# Fitting a minibinder to a GCAxxG_C_C family protein

The binder covers a largely helical surface on a C_GCAxxG_C_C family protein from Bacillota. Leucine, isoleucine and tyrosine side chains form a hydrophobic patch there, bordered by polar and charged residues. The 93-residue minibinder meets it mainly with its first and third helices.

Target sequence: MNLQEWIDHFYLEEHYNCSETIIRAANQYYHLDIDEESMKMLSGFGSGMYTGLTCGALIGCTAVLSKLLIQTKAHDQLDTFRPIIQTCVHNFKEELHDTECRNIRKTWYDPKLHCVHTVQAAGKALEKTINELHNT

Starting binder: QPPPKTAAEIRELFRRRNLAVLSRQFRENFAPGEELVALLRRAKRVGPPDDFDALQVELFRYLRRIEESGRAPTSGDAAELFRIIREFLRRVQ

Here is the predicted structure of the unmutated complex.
């Protein structure tokens, strides 16, 4: 199973929202061992927090990076963590050209498949960001 | 270089990135910067990965306190950084 296959499974088959899909797919693909209760914390970020604000798939990507990288708190690791989050947002914008759910949907929402393209693009941005960790 | 597939591989890459950042800050801020870097690299080699991660956090906290204070780093700060890393080495051996 690649990351895109896990995204399709959780979004299209299991009907999770964009943020839930990203954290669940990455949890399986990268073997993050995130428990169920912790993943429920992402439910409130769907549909740009249900107001069309920041894309829930992008928030899911940053949650994955936080789980992977943070030892104690972000402020203890800002010099390395902050640039990685900024890279993730950059890679997301390269795919989707915006971060706001309301704007992204104008281009990418499908009445049948909803935001699957957006979640797939977020997954690509996440993988690219992780792969770019080789770069120092 | 193959893409990382596991959390452990990803964390090792981030650990190396942290080491590079700390090493640059040691060289830029302290006269014995190269000696601090060498000692930190030894700590990475001999310490368990999770223990080394905690050491890096402690070192980042110290450097951040200097930066936020607005004061210049001193030879006393270098001595304290040596002490922190040497204490780590003593504990893991």
């Amino acid at each position: 199973m690649n990351l895109q296959e896990w995204i399709d499974h959780f979004y299209l088959e299991e009907h999770y929202n964009c943020s839930e899909t990203i954290i669940r797919a990455a949890n399986q693909y990268y073997h993050l061992d995130i428990d169920e209760e912790s993943m429920k914390m992402l439910s409130g970020f769907g549909s740009g927090m249900y107001t069309g604000l920041t894309c829930g798939a992008l928030i899911g990507c940053t949650a994955v990076l936080s789980k992977l990288l943070i030892q104690t708190k972000a402020h203890d690791q800002l010099d390395t963590f902050r640039p990685i989050i900024q890279t993730c947002v950059h890679n997301f914008k390269e795919e989707l050209h915006d971060t706001e759910c309301r704007n992204i949907r104008k281009t990418w929402y499908d009445p049948k498949l909803h935001c699957v393209h957006t979640v797939q693009a977020a997954g690509k941005a996440l993988e690219k960001t992780i792969n770019e960790l080789h770069n120092t | 270089q193959p893409p990382p597939k596991t959390a452990a591989e990803i964390r090792e890459l981030f650990r190396r990135r942290n080491l590079a950042v700390l090493s640059r800050q040691f060289r830029e801020n302290f006269a014995p910067g190269e000696e601090l870097v060498a000692l930190l690299r030894r700590a990475k080699r001999v310490g368990p990965p999770d223990d080394f991660d905690a050491l890096q956090v402690e070192l980042f906290r110290y450097l951040r306190r200097i930066e936020e204070s607005g004061r210049a780093p001193t030879s006393g700060d270098a001595a304290e950084l040596f002490r922190i890393i040497r204490e780590f080495l003593r504990r893991v051996q």

All structures and outcomes here are computed predictions, and real binding may differ. Each mutant is made from the best design so far, the incumbent, and compared with it. Residues belong to the binder unless marked as the target's.

## 1. Positions 11, 17 and 61

With lysine in place of Arg11, methionine in place of Arg17 and lysine in place of Arg61, the mutant comes out far behind in the prediction. No reliable complex is modelled. In the incumbent, Arg11 hydrogen-bonds to the backbone of target Leu68, Arg17 to that of target Glu132 and Asn135, and Arg61 forms a salt bridge with target Asp76. Methionine cannot donate such side-chain bonds, but the loss cannot be assigned to one change.

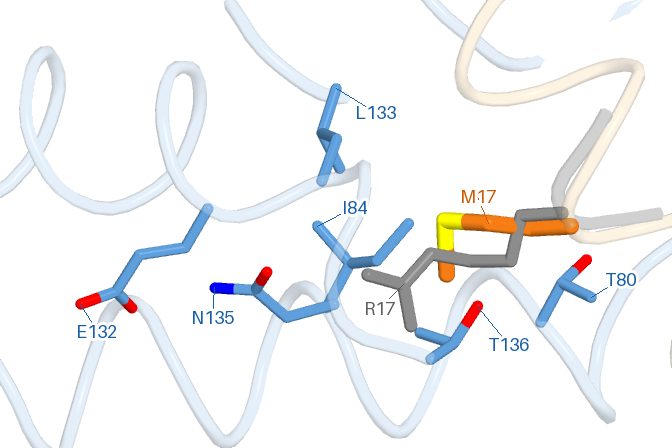
Methionine (new, orange) in place of Arg17 (old, gray), with target residues in blue, including Ile84, Glu132 and Asn135. Here and below, any dashes link polar atoms that lie close in one sampled model; the text counts only contacts that most of the models share.

## 2. Positions 10 and 60

Glutamine in place of Ile10, together with tyrosine in place of Phe60, falls far behind in the prediction. The model cannot place this binder with confidence. Ile10 normally rests against target Tyr30, Leu68 and Ile130, whereas Phe60 only grazes target Asp76 and Thr80. Burying a polar amide among hydrophobic groups is a plausible cost, though the tyrosine may contribute.

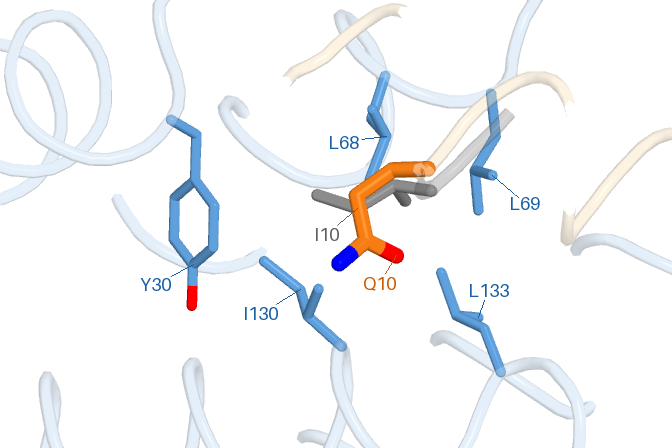
Glutamine in place of Ile10, beside target Tyr30, Leu68 and Ile130.

## 3. Position 11

Lysine in place of Arg11, now alone, comes out level in the prediction, so the starting design stays. Lysine gives up the hydrogen bond to the backbone of target Leu68 and merely brushes that residue, but the close approach to positively charged target Lys67 also disappears. These effects may cancel. This change alone evidently does not account for the first mutant's result.

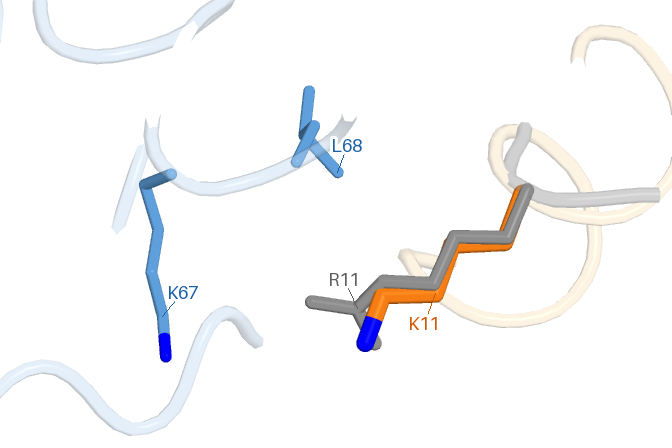
Lysine in place of Arg11, near target Lys67 and Leu68.

## 4. Positions 4 and 64

This mutant has lysine in place of Pro4 and leucine in place of Arg64, and it comes out behind in the prediction. Position 4 makes only glancing contact either way. Arg64 lies against target His75 and hydrogen-bonds to its side chain and backbone, while leucine hardly reaches it. The backbone hydrogen bond between Ala7 and target Tyr30 also goes, so either end of the interface could be responsible.

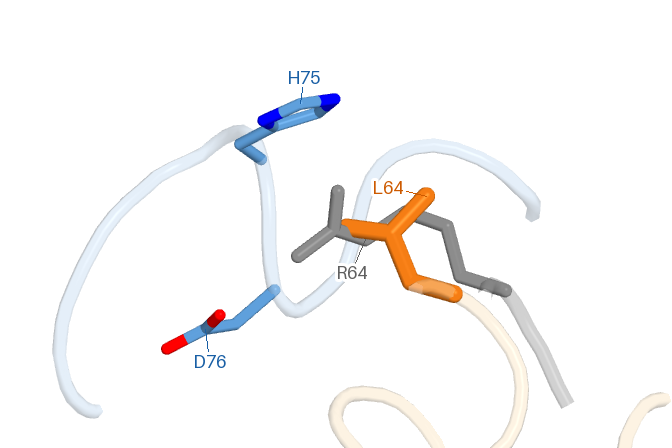
Leucine in place of Arg64, near target His75 and Asp76.

## 5. Positions 7, 18 and 64

Valine in place of Ala7, histidine in place of Asn18 and phenylalanine in place of Arg64 leave the mutant far behind in the prediction. Its position on the target is uncertain. Each original residue makes a hydrogen bond: Ala7 through its backbone to target Tyr30, Asn18 to target Thr80, and Arg64 to target His75. Disturbing these together may be too much.

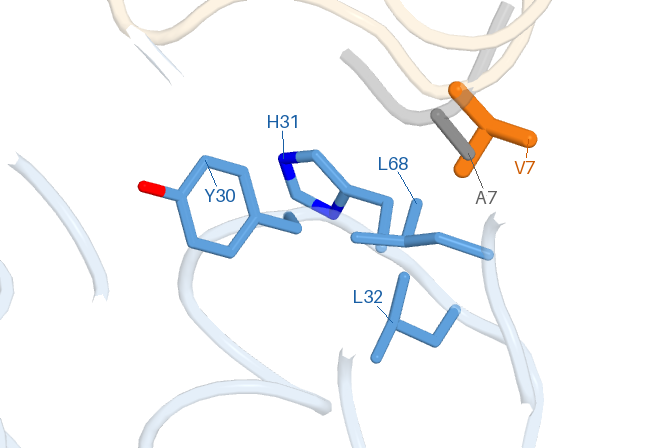
Valine in place of Ala7, near target Tyr30, His31 and Leu32.

## 6. Positions 10 and 14

With threonine in place of Ile10 and tyrosine in place of Phe14, the design ends far behind in the prediction. Again no dependable complex emerges. In the incumbent, Phe14 sits against target Leu69, Thr80 and Ile84, continuing the hydrophobic contact made by Ile10. Both changes bring a hydroxyl to this patch, where it may shed water without finding a partner.

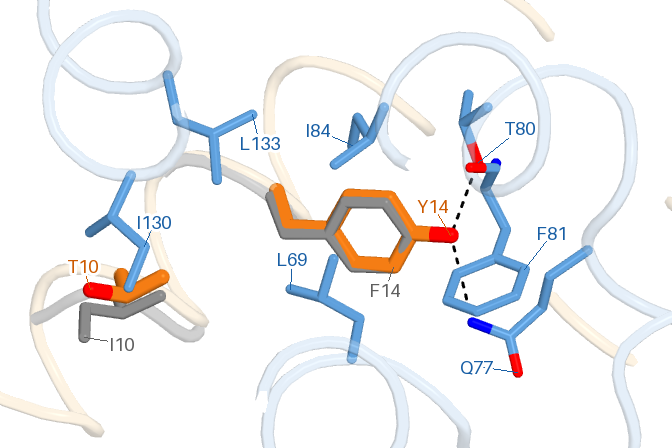
Threonine in place of Ile10 and tyrosine in place of Phe14, with target Leu69, Thr80, Ile84 and Ile130.

## 7. Position 79

Arginine in place of Ala79 draws even with the incumbent in the prediction and is not kept. This position, on the fourth helix, has no lasting contact with the target in either form, which probably explains the indifference.

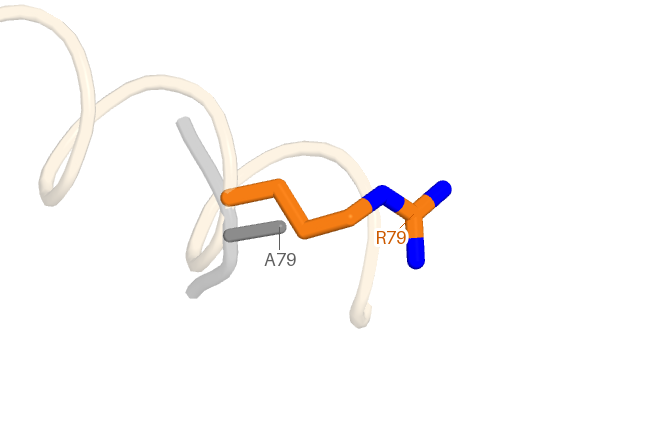
Arginine in place of Ala79, with no target residue close enough to draw.

## 8. Position 21

Phenylalanine in place of Val21 comes out ahead in the prediction and becomes the incumbent. Valine reaches target Thr80, while the larger ring covers target Asp79 as well. Arg11 also gains a hydrogen bond to the backbone of target Lys67. The wider coverage apparently outweighs the loss of Gln25's hydrogen bond to target Asp79 and of Arg17's contact with target Ile84.

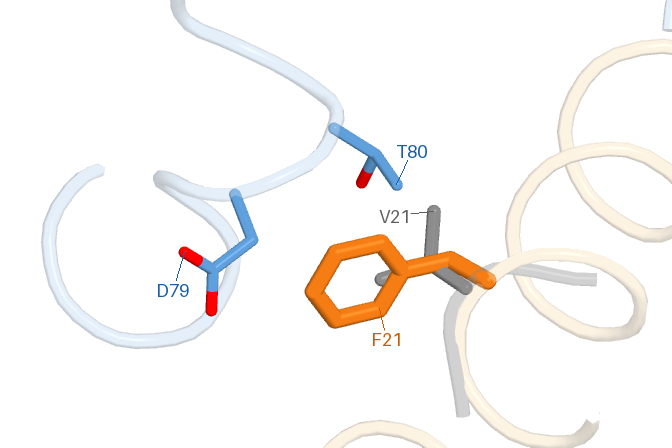
Phenylalanine in place of Val21, beside target Asp79 and Thr80.

## 9. Positions 6 and 60

Asparagine in place of Thr6 and methionine in place of Phe60 put the mutant ahead in the prediction. Both are carried forward. Position 6 still only skims target Tyr30 and His31, but flexible methionine settles against target Gln77, where the rigid ring had just light contacts nearby. Arg64 trades its bond to the backbone of target His75 for contact with target Leu78 and a salt bridge with target Asp79, though it nears target Arg82. The contacts point toward methionine, but neither change is tested alone.

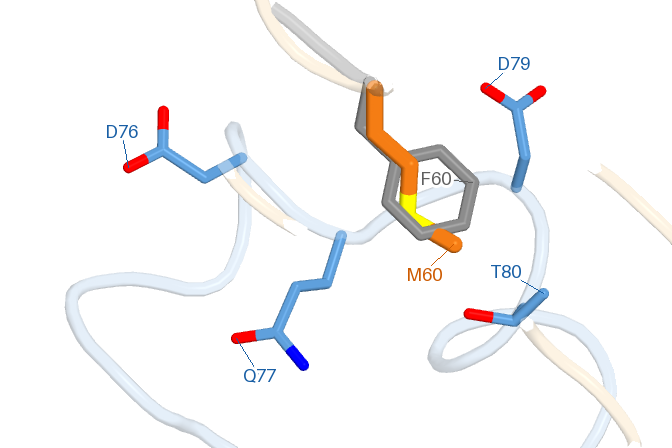
Methionine in place of Phe60, near target Asp76, Gln77, Asp79 and Thr80.

## 10. Positions 7, 14 and 64

The mutant with valine in place of Ala7, methionine in place of Phe14 and leucine in place of Arg64 lands far behind in the prediction. Valine meets target Leu32, but the backbone bond to target Tyr30 is gone. Methionine keeps the neighbours of Phe14, without its flat ring. Leucine rests on target His75 and cannot pair with target Asp79. New nonpolar contacts seem not to repay the lost polar ones.

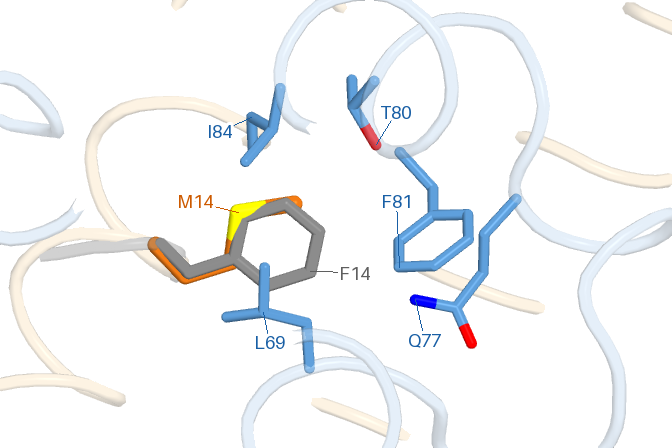
Methionine in place of Phe14, near target Leu69, Thr80 and Ile84.

## 11. Positions 14 and 68

Leucine in place of Phe14, paired with methionine in place of Glu68, trails far behind in the prediction. Leucine retains target Leu69 but loses target Thr80 and Ile84, suggesting that it underfills the site. Methionine leaves the interface, ending the hydrogen bond from Glu68 to target His75. Either loss could matter.

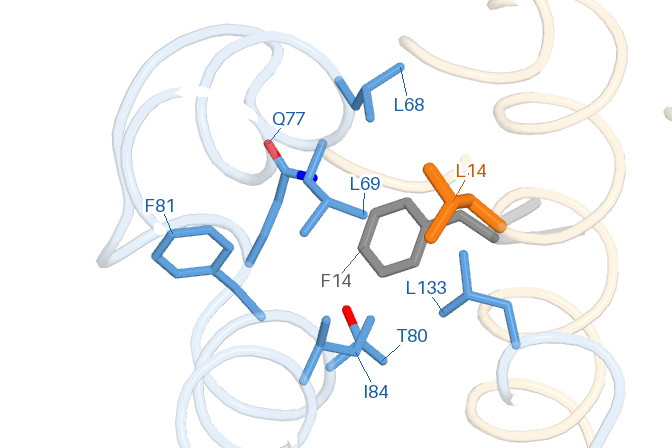
Leucine in place of Phe14, near target Leu69, Thr80 and Ile84.

## 12. Positions 3, 10 and 64

Alanine in place of Pro3, methionine in place of Ile10 and alanine in place of Arg64 come out far behind in the prediction. No trustworthy arrangement is found. Pro3 scarcely meets target Asn131, so the likelier costs are the loss of Arg64's salt bridge and of Ile10's compact, branched shape.

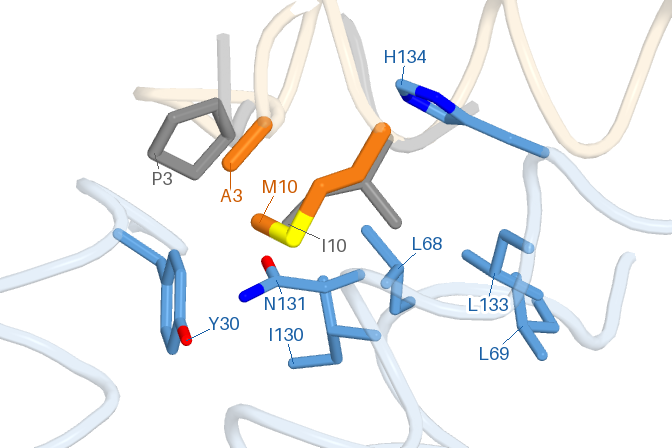
Methionine in place of Ile10 and alanine in place of Pro3, with target Tyr30, Leu68, Ile130 and Asn131.

## 13. Positions 6, 17 and 21

With serine in place of Asn6, glycine in place of Arg17 and valine in place of Phe21, the mutant drops far behind in the prediction. The model offers no firm placement. Valine undoes an earlier gain. Glycine removes the side chain that lies on target Leu133 and bonds to the backbone of target Asn135, and it may also loosen the helix.

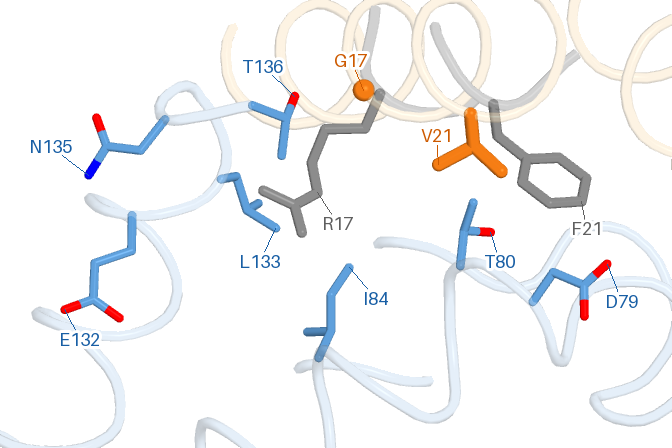
Glycine in place of Arg17 and valine in place of Phe21, with target Asp79, Thr80, Leu133 and Asn135.

## 14. Positions 13, 60 and 64

Tyrosine in place of Leu13, tyrosine in place of Met60 and glutamate in place of Arg64 finish far behind in the prediction. Tyr13 keeps leucine's contacts with target Leu133 and His134. Tyr60 broadens its contact and hydrogen-bonds to target Leu78 and Asp79. Glu64, however, turns the salt bridge with target Asp79 into a meeting of negative charges. That repulsion is the likeliest cause, and added contacts do not guarantee a better design.

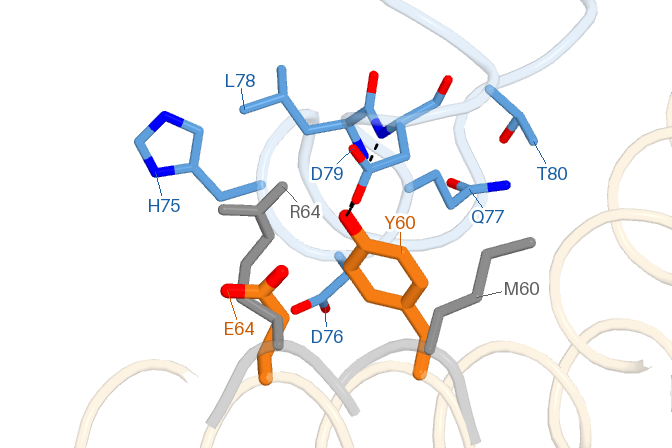
Tyrosine in place of Met60 and glutamate in place of Arg64, along target residues His75 to Thr80.

## 15. Positions 13, 53 and 61

Histidine in place of Leu13, serine in place of Asp53 and leucine in place of Arg61 set the design far behind in the prediction. All three contacts fade: His13 draws away from target Leu133 and His134, Ser53 from target Gln71, and Leu61 from target Asp76, ending that salt bridge. The damage may well be cumulative.

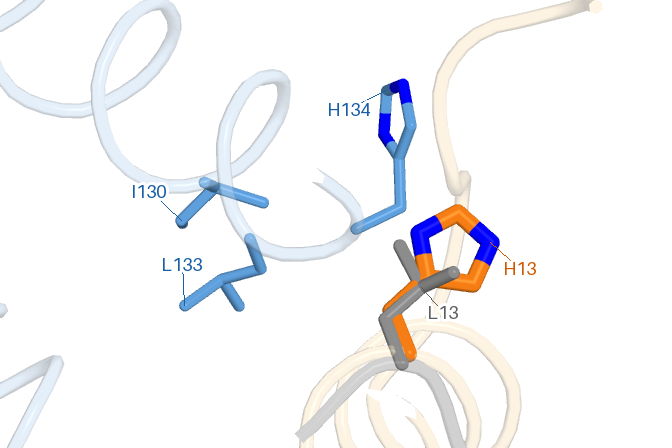
Histidine in place of Leu13, near target Leu133 and His134.

## 16. Positions 1, 13 and 41

Carrying tyrosine in place of Gln1, tyrosine in place of Leu13 and glutamate in place of Arg41, the mutant comes out ahead in the prediction. It takes over as incumbent. Tyr1 still meets target His134, and Tyr13 meets target Leu133 and His134, perhaps covering them better with rings. Glu41 stays clear of the target. Nearby, Pro4 settles on target Asn131, while Arg17 regains target Ile84 and bonds to the backbone of target Leu133. The credit cannot be divided, but Tyr13 now looks an unlikely culprit in mutant 14.

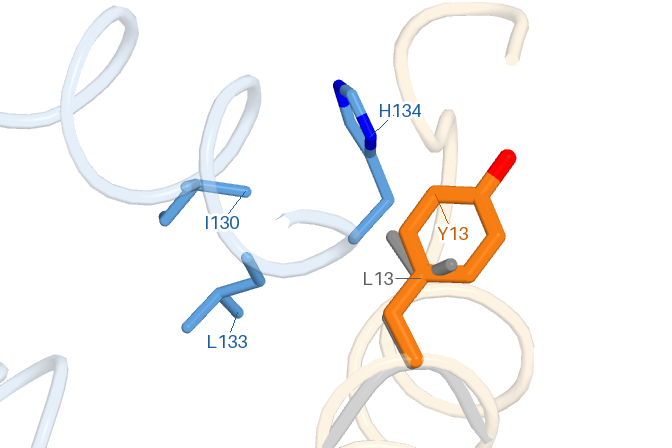
Tyrosine in place of Leu13, near target Ile130, Leu133 and His134.

## 17. Positions 56 and 68

Leucine in place of Gln56 with aspartate in place of Glu68 is about level in the prediction, and the incumbent stands. Position 56 has no persistent target contact either way. The shorter acid preserves the hydrogen bond to target His75, which may be why little changes.

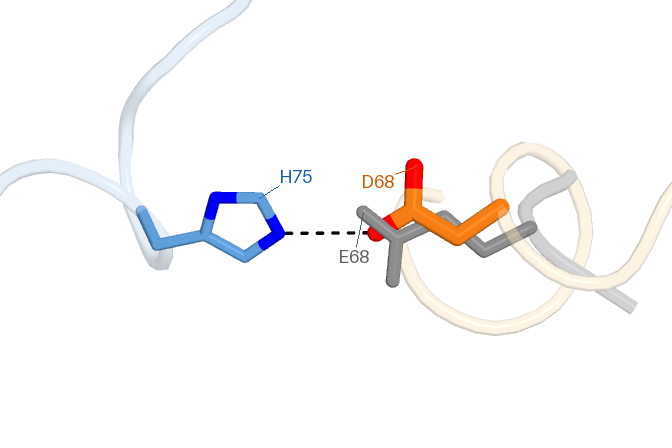
Aspartate in place of Glu68, beside target His75.

## The resulting design

Mutant 16 is the best overall, far ahead of the start in the prediction, with a confidently modelled interface. It carries Tyr1, Asn6, Tyr13, Phe21, Glu41 and Met60.

Final binder: YPPPKNAAEIREYFRRRNLAFLSRQFRENFAPGEELVALLERAKRVGPPDDFDALQVELMRYLRRIEESGRAPTSGDAAELFRIIREFLRRVQ

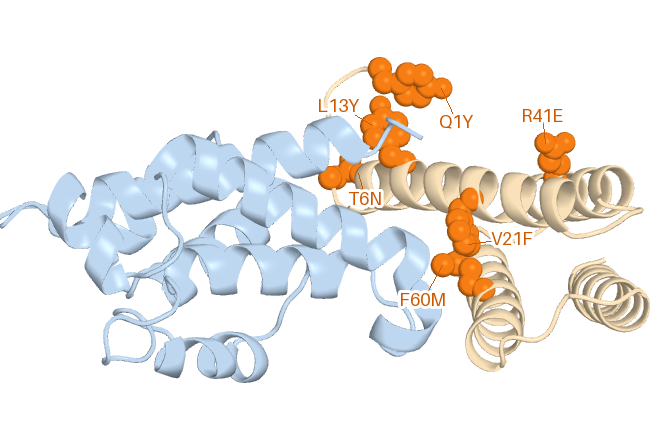
The final complex, with the target pale blue, the binder pale orange and the side chains that differ from the start as orange spheres.

## What the target asks of a binder

The predictions favor a hydrophobic centre on the first helix: Ile10 against target Tyr30, Leu68 and Ile130, and Phe14 against target Leu69, Thr80 and Ile84. Beside it, they favor phenylalanine at 21 over target Asp79 and Thr80, the only gain traced to a single change. Tyrosines at 1 and 13 near target His134, and methionine at 60 against target Gln77, belong to successful combinations.

Around this centre, the favored designs keep Ala7 close to the backbone of target Tyr30, Arg17 bonded to backbone near the target's C-terminus, and Asn18 on target Thr80. Arg61 and Arg64 answer target Asp76 and Asp79, and an acid at 68 meets target His75. Position 11 accepts lysine or arginine.

The predictions argue against polar or reshaped side chains at 10 and 14, against removing the arginines at 17, 61 and 64, and against an acid at 64 facing target Asp79. These warnings all come from mutants with several changes, so they are firmer as a pattern than for any one position.